The target is the chemotaxis protein methyltransferase CheR from Sandaracinus amylolyticus, or possibly one domain of it.

Target sequence: MTIVVIEDHADSLEMICEVLELRGLVAHGFSSGAAAWAAIAQSAPDVVMTDLRMGTMSGIELAKLVRNEPSLDGVALVALSGDVPELQRHQSDGLFDMLLAKPVDLVELPQRLEALRGRRAARVVDR

Starting nanobody, numbered sequentially along the chain: QVQLQESGGGSVQAGGSLTLSCAASGYTGDVSLMGWFRQAPGKENEGVAAIHNKFGYTTYADSVKGRFTISRDNAKDTVYLRMNSLKPEDTAIYYCASLIRNLEDNKRKQYWGQGTQVTVSS

Predicted starting complex, target first:
């Protein structure tokens, strides 16, 4: 399972990627939404996990790019934020498949992401 | 040759305590992350606790928060899992796992110990 992680804080990005790698997952970390988008568009991951608040391209803007690309309909989107009110504003808009408050639960995160991927792929096939 | 050696398992009555240890050896680079995982009969492997060596963060599964403590010996490549207020549902084989980089290939790889049994009787 391949996961793209976007987080503009380098220490947080490194920590998240390491926890995923400990469970045998392939993690690709990016510090900007633009760099992540270029990689996602070239090779679709199973999951994109993005901080909502980032410099020039927000996690919301990145999520919209993914959802507007039919070849990426199977990609699961996970939002990260330390701003709980911001996460709550996206609970029902259908953009993200999972919303996570920081700090992330790093011991259970890999299994949650694997389960999420299966559900997203099944939804796309129904169409 | 990289090795992770668990110790400290055993049998206790409900409400009892145990401390597990895991020592890493045989690597030439660094240890970035160490954690404890467990597998109970008929269940999938689940994460219990982890510690980041560089950042000092600890993370716990919800089922063990407030009862278990992960710690690291700074002078040794050893992590400990102190388990208090043990319950029968904590019965499992406990595995140490680590992300370790060896200088020879400069890649991070995951390593697992052989496991240690913890049994909690009611």
């Amino acid at each position: 399972m391949t996961i793209v992680v976007i987080e503009d804080h380098a220490d947080s990005l490194e920590m998240i990627c390491e926890v995923l790698e400990l469970r045998g997952l392939v993690a690709h970390g990016f510090s900007s939404g633009a760099a992540a988008w270029a990689a996602i568009a070239q090779s679709a991951p199973d999951v994109v996990m993005t901080d909502l608040r980032m410099g020039t391209m927000s996690g919301i803007e990145l999520a919209k790019l993914v959802r507007n690309e039919p070849s990426l309909d199977g990609v699961a989107l996970v939002a990260l934020s330390g701003d709980v009110p911001e996460l709550q504003r996206h609970q029902s808009d259908g953009l993200f498949d999972m919303l996570l408050a920081k700090p992330v639960d790093l011991v259970e995160l890999p299994q949650r992401l694997e389960a999420l991927r299966g559900r997203r792929a099944a939804r796309v096939v129904d169409r | 040759q990289v090795q992770l050696q668990e110790s400290g398992g055993g049998s206790v009555q409900a409400g009892g305590s145990l401390t597990l240890s895991c020592a890493a050896s045989g690597y030439t680079g660094d240890v970035s992350l160490m954690g404890w995982f467990r597998q109970a009969p008929g269940k999938e492997n689940e994460g219990v606790a982890a510690i980041h060596n560089k950042f000092g963060y600890t993370t716990y599964a919800d089922s063990v928060k407030g009862r278990f403590t992960i710690s690291r010996d700074n002078a040794k490549d050893t992590v400990y899992l102190r388990m208090n207020s043990l319950k029968p549902e904590d019965t499992a084989i406990y595995y140490c796992a680590s992300l370790i980089r060896n200088l020879e290939d400069n890649k991070r790889k995951q390593y697992w110990g052989q496991g240690t049994q913890v049994t909690v009787s009611s």

All structures and binding effects described here are predicted by computation, and none has been measured.

## Step 1: S32L and Q110P

The binder's Ser32, in CDR1, grazes target Glu18, while Gln110, in CDR3, brushes the target from Glu21 to Gly24. With S32L and Q110P, computed binding goes up sharply, and the variant becomes the parent sequence. Leu32 remains peripheral, but Pro110 settles against target Leu22. The binder's Thr59 also gains hydrogen bonds to the backbone of target Leu106 and Val107, and its Lys65 pairs with target Asp105. Proline may stiffen CDR3 while covering a hydrophobic side chain, although the edits cannot be credited separately.

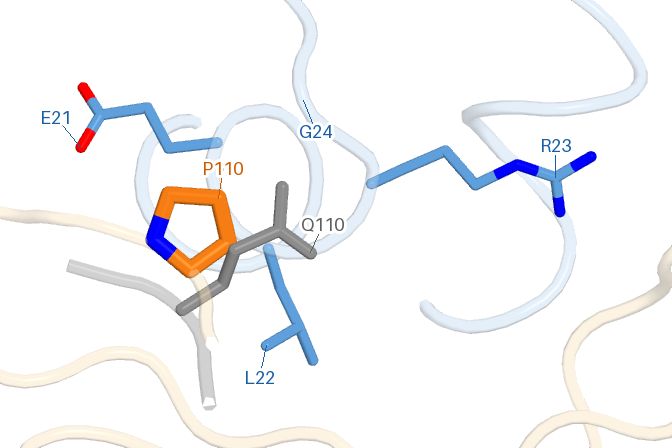
Q110P beside target Glu21 to Gly24, with the old side chain in gray, the new one in orange and target residues in blue. The close-ups each come from a single predicted structure, whose polar contacts are dashed; the description keeps to bonds found in a majority of the models.

## Step 2: L99D

L99D replaces a CDR3 leucine that rests against target Glu18, Glu21 and Leu22. The edit is predicted to weaken binding severely, and no reliable complex emerges. Aspartate probably both removes hydrophobic cover from Leu22 and repels the glutamates.

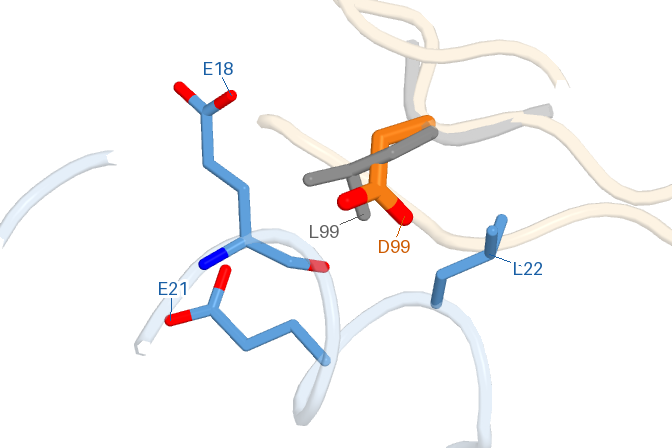
L99D overlaid on the parent's pose, near target Glu18, Glu21 and Leu22.

## Step 3: F55Y, A97P, R108N and P110S

In CDR2, Phe55 lies against target Asp11. In CDR3, Ala97 and Pro110 contact target Leu22, and Arg108 forms salt bridges with target Glu18 and Glu21. Combining F55Y, A97P, R108N and P110S is predicted to be deleterious. Pro97 and Ser110 still meet Leu22, but Tyr55 only skims the target, Asn108 offers a neutral hydrogen bond to Glu21, and the binder's Thr59 loses its backbone bonds. Weaker charge pairing and looser CDR2 contact may both contribute.

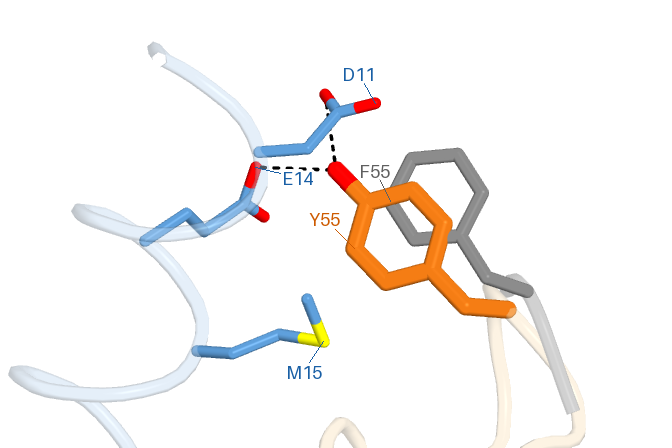
F55Y with target Asp11, Glu14 and Met15.

## Step 4: R108Y

R108Y alters only the binder arginine that pairs with target Glu18 and Glu21. Computed binding goes down steeply, leaving the binder without a dependable pose. Tyrosine cannot form salt bridges, which suggests that positive charge matters beside this acidic helix.

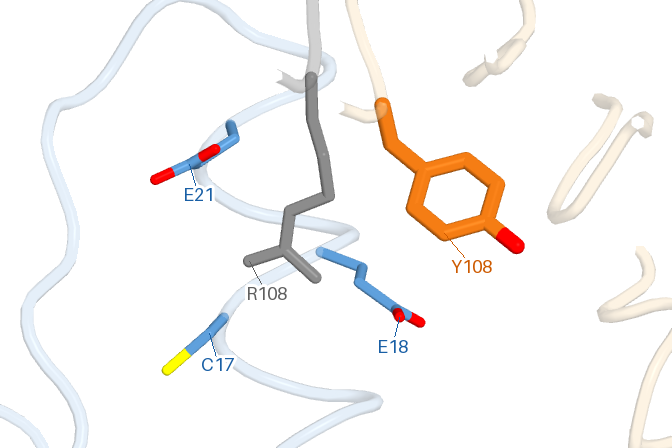
R108Y with target Cys17, Glu18 and Glu21.

## Step 5: T59V

Thr59, in CDR2, packs against target Leu106 and Val107 and hydrogen-bonds to their backbone. With T59V, the modelled interface deteriorates markedly. Valine retains the packing and reaches target Met15, but the hydrogen bonds vanish, as do the links from binder Asp62 to target Glu108 and from binder Lys65 to target Asp105. Since valine and threonine are nearly the same shape, the hydroxyl is probably what secures this edge of the interface.

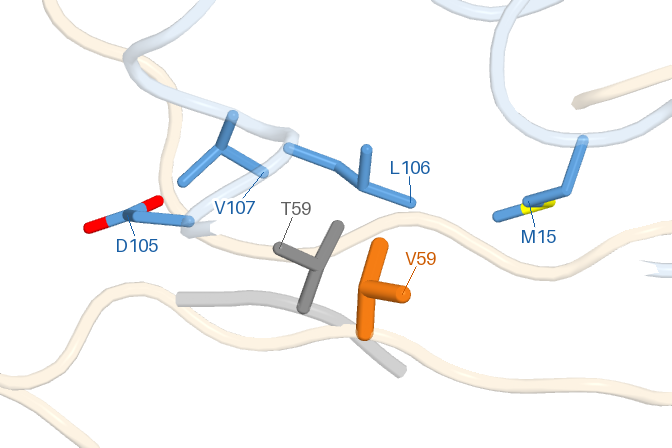
T59V with target Met15, Asp105, Leu106 and Val107.

## Step 6: Y57K

Y57K exchanges a CDR2 tyrosine lying on target Met15 for lysine. The variant is predicted to bind better and becomes the parent sequence. Lys57 still rests on Met15, while the binder's Arg108 loses its salt bridge to target Glu18. These contacts do not explain the gain, though added positive charge may suit so acidic a surface.

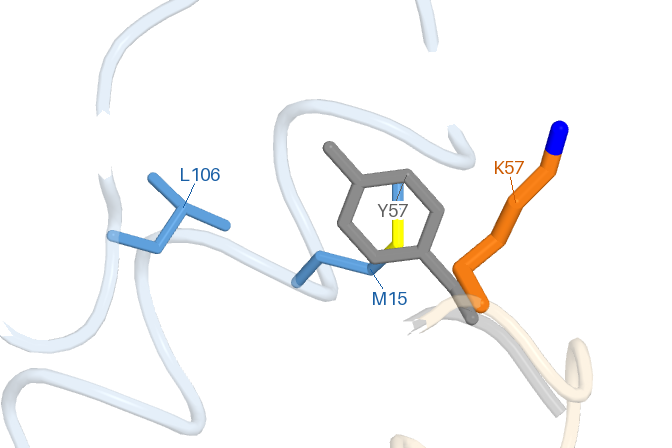
Y57K with target Met15 and Leu106.

## Step 7: L33V

Leu33, in CDR1, contacts target Glu18, Val19 and Leu22. Shortening it through L33V is predicted to be beneficial, and the edit is carried forward. Val33 keeps Glu18 and Leu22 but no longer reaches Val19, and the binder's framework Asn45 gains a hydrogen bond to target Arg23. The smaller side chain may let the helix sit more comfortably against the nanobody.

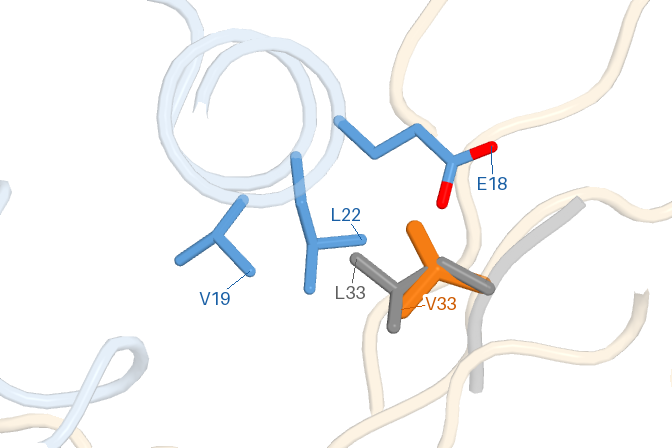
L33V with target Glu18, Val19 and Leu22.

## Step 8: L32K, K54L, S98P and R108Q

The binder's Leu32 and Ser98 lightly touch target Glu18 and Leu22, respectively, while Lys54 and Arg108 form salt bridges with target Glu14 and Glu21. Together, L32K, K54L, S98P and R108Q are predicted to weaken binding greatly. No credible pose is found. Removing the charged partners of both glutamates is a plausible cause, although proline could also distort CDR3.

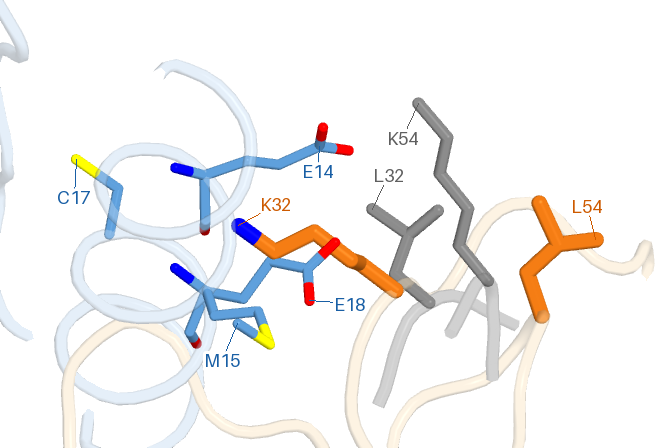
K54L and L32K overlaid on the parent's pose, near target Glu14, Met15, Cys17 and Glu18.

## Step 9: L32I, F55N, A97G and S98T

This step combines L32I, F55N, A97G and S98T. In the parent sequence, Phe55 covers target Asp11, Glu14 and Met15, Ala97 meets target Leu22, and Leu32 and Ser98 make only glancing contacts. The variant is predicted to bind much worse. Asn55 has no stable contact, Gly97 scarcely reaches Leu22, and the binder loses its hydrogen bond to target Val107 and its salt bridge to Asp105. Closer contact between Ile32 and target Glu18, along with new polar contacts elsewhere, apparently cannot offset these losses.

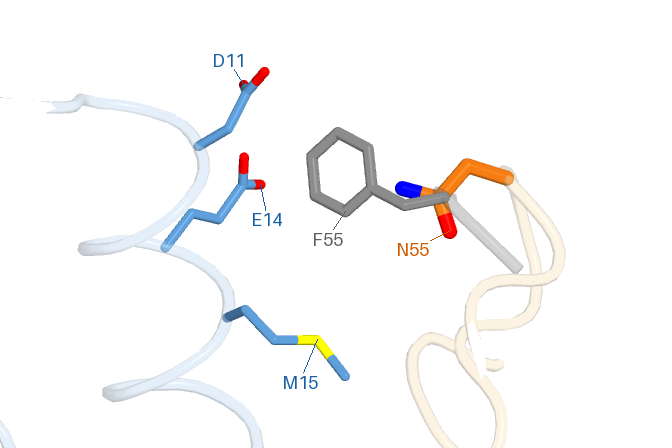
F55N with target Asp11, Glu14 and Met15.

## Step 10: H52F, N53I, T58R and K107E

His52, in CDR2, touches target Met15 and hydrogen-bonds to target Glu18, whereas the binder's Asn53, Thr58 and Lys107 make no lasting contact. With H52F, N53I, T58R and K107E, the modelled interface improves, and all four edits enter the parent sequence. Phe52 gives up the hydrogen bond but spreads across target Met15, Glu18, Val19 and Leu106, while the other new residues stay off the target. Filling this largely hydrophobic patch is a reasonable explanation, but the edit is not tested alone.

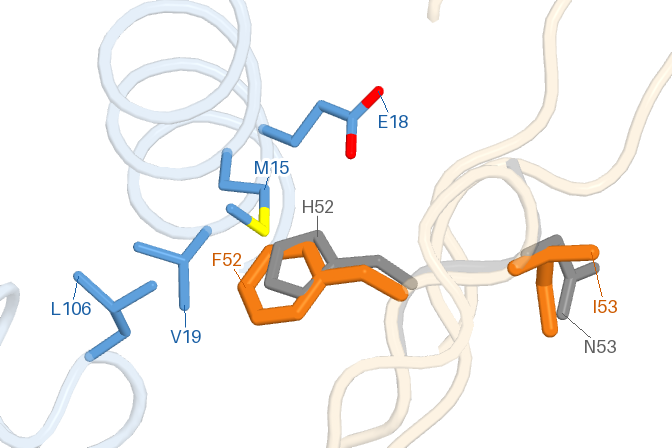
H52F and N53I with target Met15, Glu18, Val19 and Leu106.

## Step 11: F52L

F52L places leucine where the binder's phenylalanine spans target Met15, Glu18, Val19 and Leu106. The edit is predicted to be roughly neutral, and the parent sequence keeps Phe52. Leucine loses Glu18 but retains the hydrophobic partners, suggesting that this site needs nonpolar bulk more than an aromatic ring.

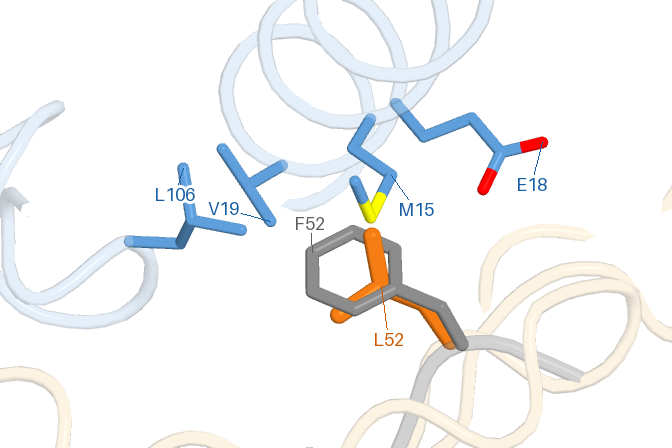
F52L with target Met15, Glu18, Val19 and Leu106.

## Step 12: T59A, S98V, L99K and R108K

The edits are T59A, S98V, L99K and R108K. Beforehand, the binder's Thr59 bonds to the backbone of target Leu106 and Val107, Ser98 grazes Leu22, Leu99 contacts Glu18, Glu21 and Leu22, and Arg108 pairs with Glu21. Computed binding goes down substantially. Lys99 forms salt bridges with both glutamates and Lys108 with Glu18, yet Lys99 leaves Leu22 and Ala59 hardly touches the target. The new charge pairs seem unable to replace the lost packing and backbone bonds.

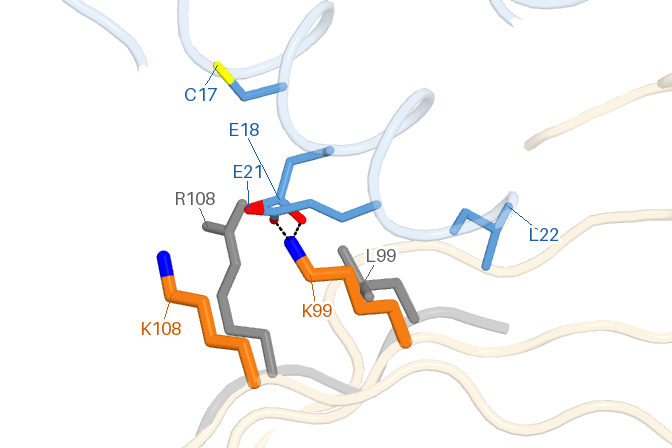
L99K and R108K with target Cys17, Glu18, Glu21 and Leu22.

## Step 13: F55L and P110R

F55L changes the binder's ring over target Asp11, Glu14 and Met15, and P110R changes its proline on target Leu22. The pair is predicted to be strongly deleterious. Arg110 extends along target Leu22, Arg23 and Gly24, but Leu55 loses Glu14, and both the Lys54 salt bridge and the Thr59 backbone bonds disappear from CDR2. Either a smaller residue at 55 or a flexible cation beside Arg23 could unsettle the binder.

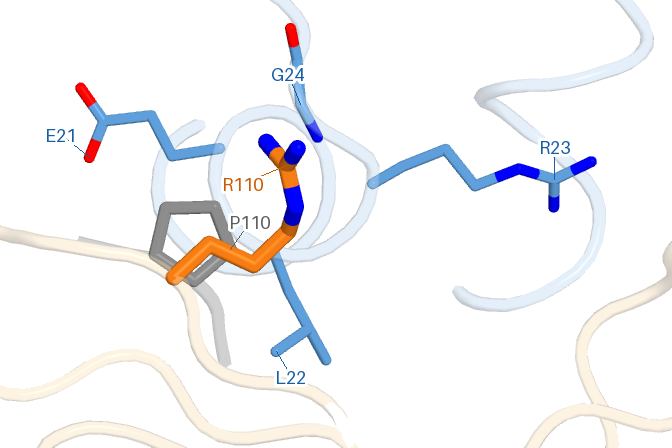
P110R with target Glu21, Leu22, Arg23 and Gly24.

## Step 14: K54W and F55P

K54W and F55P replace CDR2 neighbours that respectively pair with target Glu14 and cover Asp11, Glu14 and Met15. The variant is predicted to bind far worse, and its placement on the target is uncertain. The likely cost is the joint loss of a salt bridge and a broad packing surface, perhaps compounded by proline reshaping the loop.

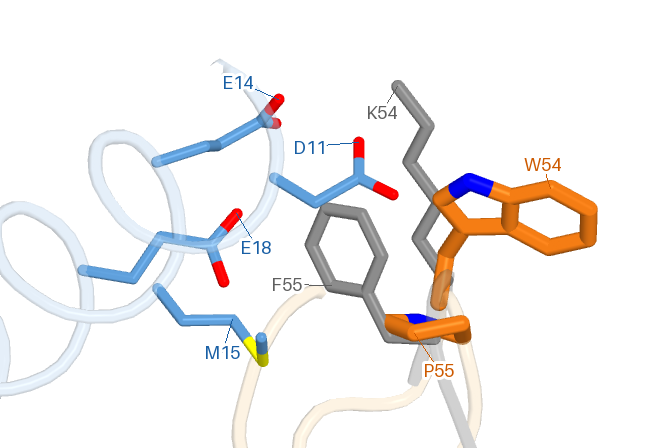
F55P and K54W overlaid on the parent's pose, near target Asp11, Glu14, Met15 and Glu18.

## Step 15: L99F

L99F enlarges the CDR3 leucine that meets target Glu18, Glu21 and Leu22. The modelled interface deteriorates considerably. Phe99 retains Glu18 and Leu22 but loses Glu21, as does the binder's Arg108. Taken with step 2, this suggests that the position needs the shape of leucine as well as its hydrophobicity.

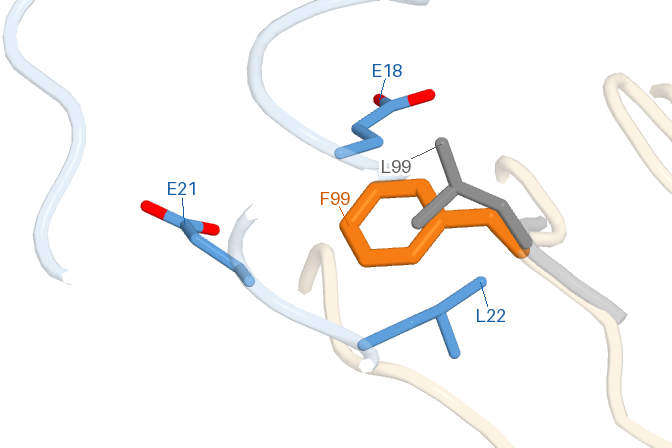
L99F with target Glu18, Glu21 and Leu22, the parent binder overlaid on the new pose.

## Step 16: R108Y

R108Y is now applied to a parent sequence whose arginine pairs only with target Glu21. The edit is predicted to weaken binding drastically, with no trustworthy pose. The agreement with step 4 supports a role for this salt bridge even without the one to Glu18.

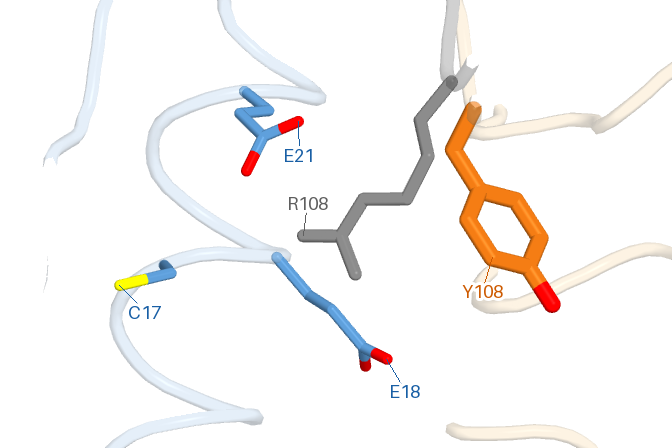
R108Y overlaid on the parent's pose, near target Cys17, Glu18 and Glu21.

## Step 17: L32G, F52L, T59K and R108G

L32G, F52L, T59K and R108G alter the binder's light contact with target Glu18, its packing around Met15 and Val19, its backbone bonds to Leu106 and Val107, and its salt bridge with Glu21. Computed binding goes down heavily, and the complex cannot be modelled with confidence. F52L is neutral alone, so earlier steps point toward the loss of Thr59 and Arg108.

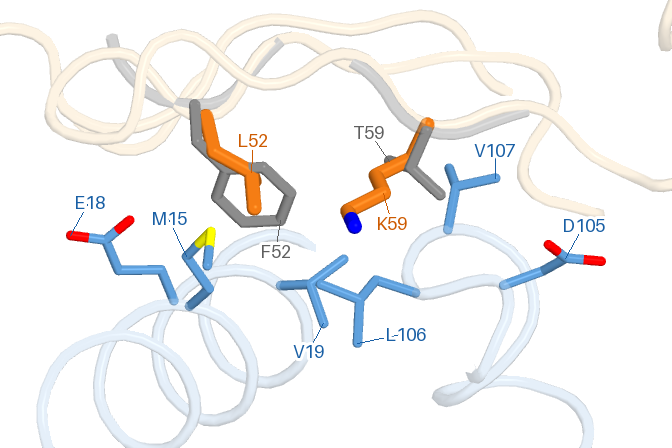
T59K and F52L overlaid on the parent's pose, near target Met15, Val19, Leu106 and Val107.

## Step 18: V33K, A50E, K54H and F55S

The binder's Val33 contacts target Glu18 and Leu22, Ala50 brushes Val107, Lys54 pairs with Glu14, and Phe55 covers Asp11, Glu14 and Met15. The combination of V33K, A50E, K54H and F55S is predicted to be highly deleterious, and it yields no convincing pose. It probably places charges against hydrophobic residues while stripping CDR2 of its salt bridge and packing.

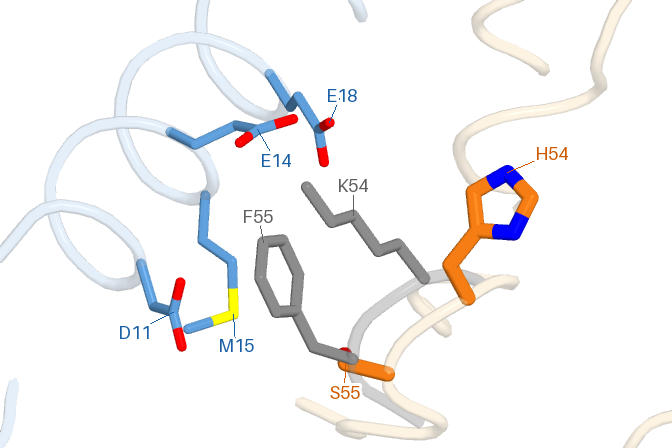
F55S and K54H overlaid on the parent's pose, near target Asp11, Glu14, Met15 and Glu18.

## What the predictions favor

The best design overall comes from step 10 and carries S32L, L33V, H52F, N53I, Y57K, T58R, K107E and Q110P. Its interface is modelled with confidence, and it is predicted to bind far better than the starting nanobody.

Final sequence: QVQLQESGGGSVQAGGSLTLSCAASGYTGDVLVMGWFRQAPGKENEGVAAIFIKFGKRTYADSVKGRFTISRDNAKDTVYLRMNSLKPEDTAIYYCASLIRNLEDNERKPYWGQGTQVTVSS

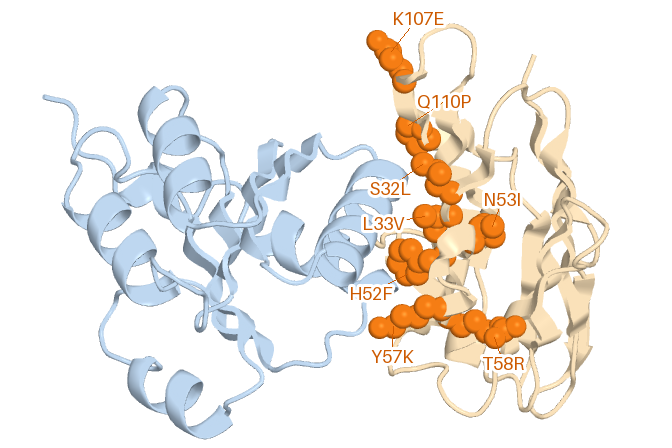
The final complex, with the target in pale blue, the binder in pale orange and side chains that differ from the start as orange spheres.

The predictions favor a binder that covers the target's hydrophobic helical residues with well-fitted nonpolar side chains. Target Leu22 is surrounded by the binder's Val33, Phe37, Ala97, Leu99 and Pro110, with valine preferred to leucine at 33 and leucine to phenylalanine or aspartate at 99. Target Met15, Val19 and Leu106 accept either phenylalanine or leucine at binder position 52. Phe55 appears worth keeping over the start of the helix, although it is only ever changed alongside other residues.

Around this core, the predictions favor positive charge, with the binder's Lys54, Arg108 and Lys65 facing target Glu14, Glu21 and Asp105, and with lysine rather than tyrosine at 57. They also favor threonine at 59, whose hydroxyl can bond to the backbone of target Leu106 and Val107. The changes to avoid are removing that hydroxyl, giving up the charge at 108, placing an acid or a bulky ring at 99, and trading hydrophobic packing for additional salt bridges.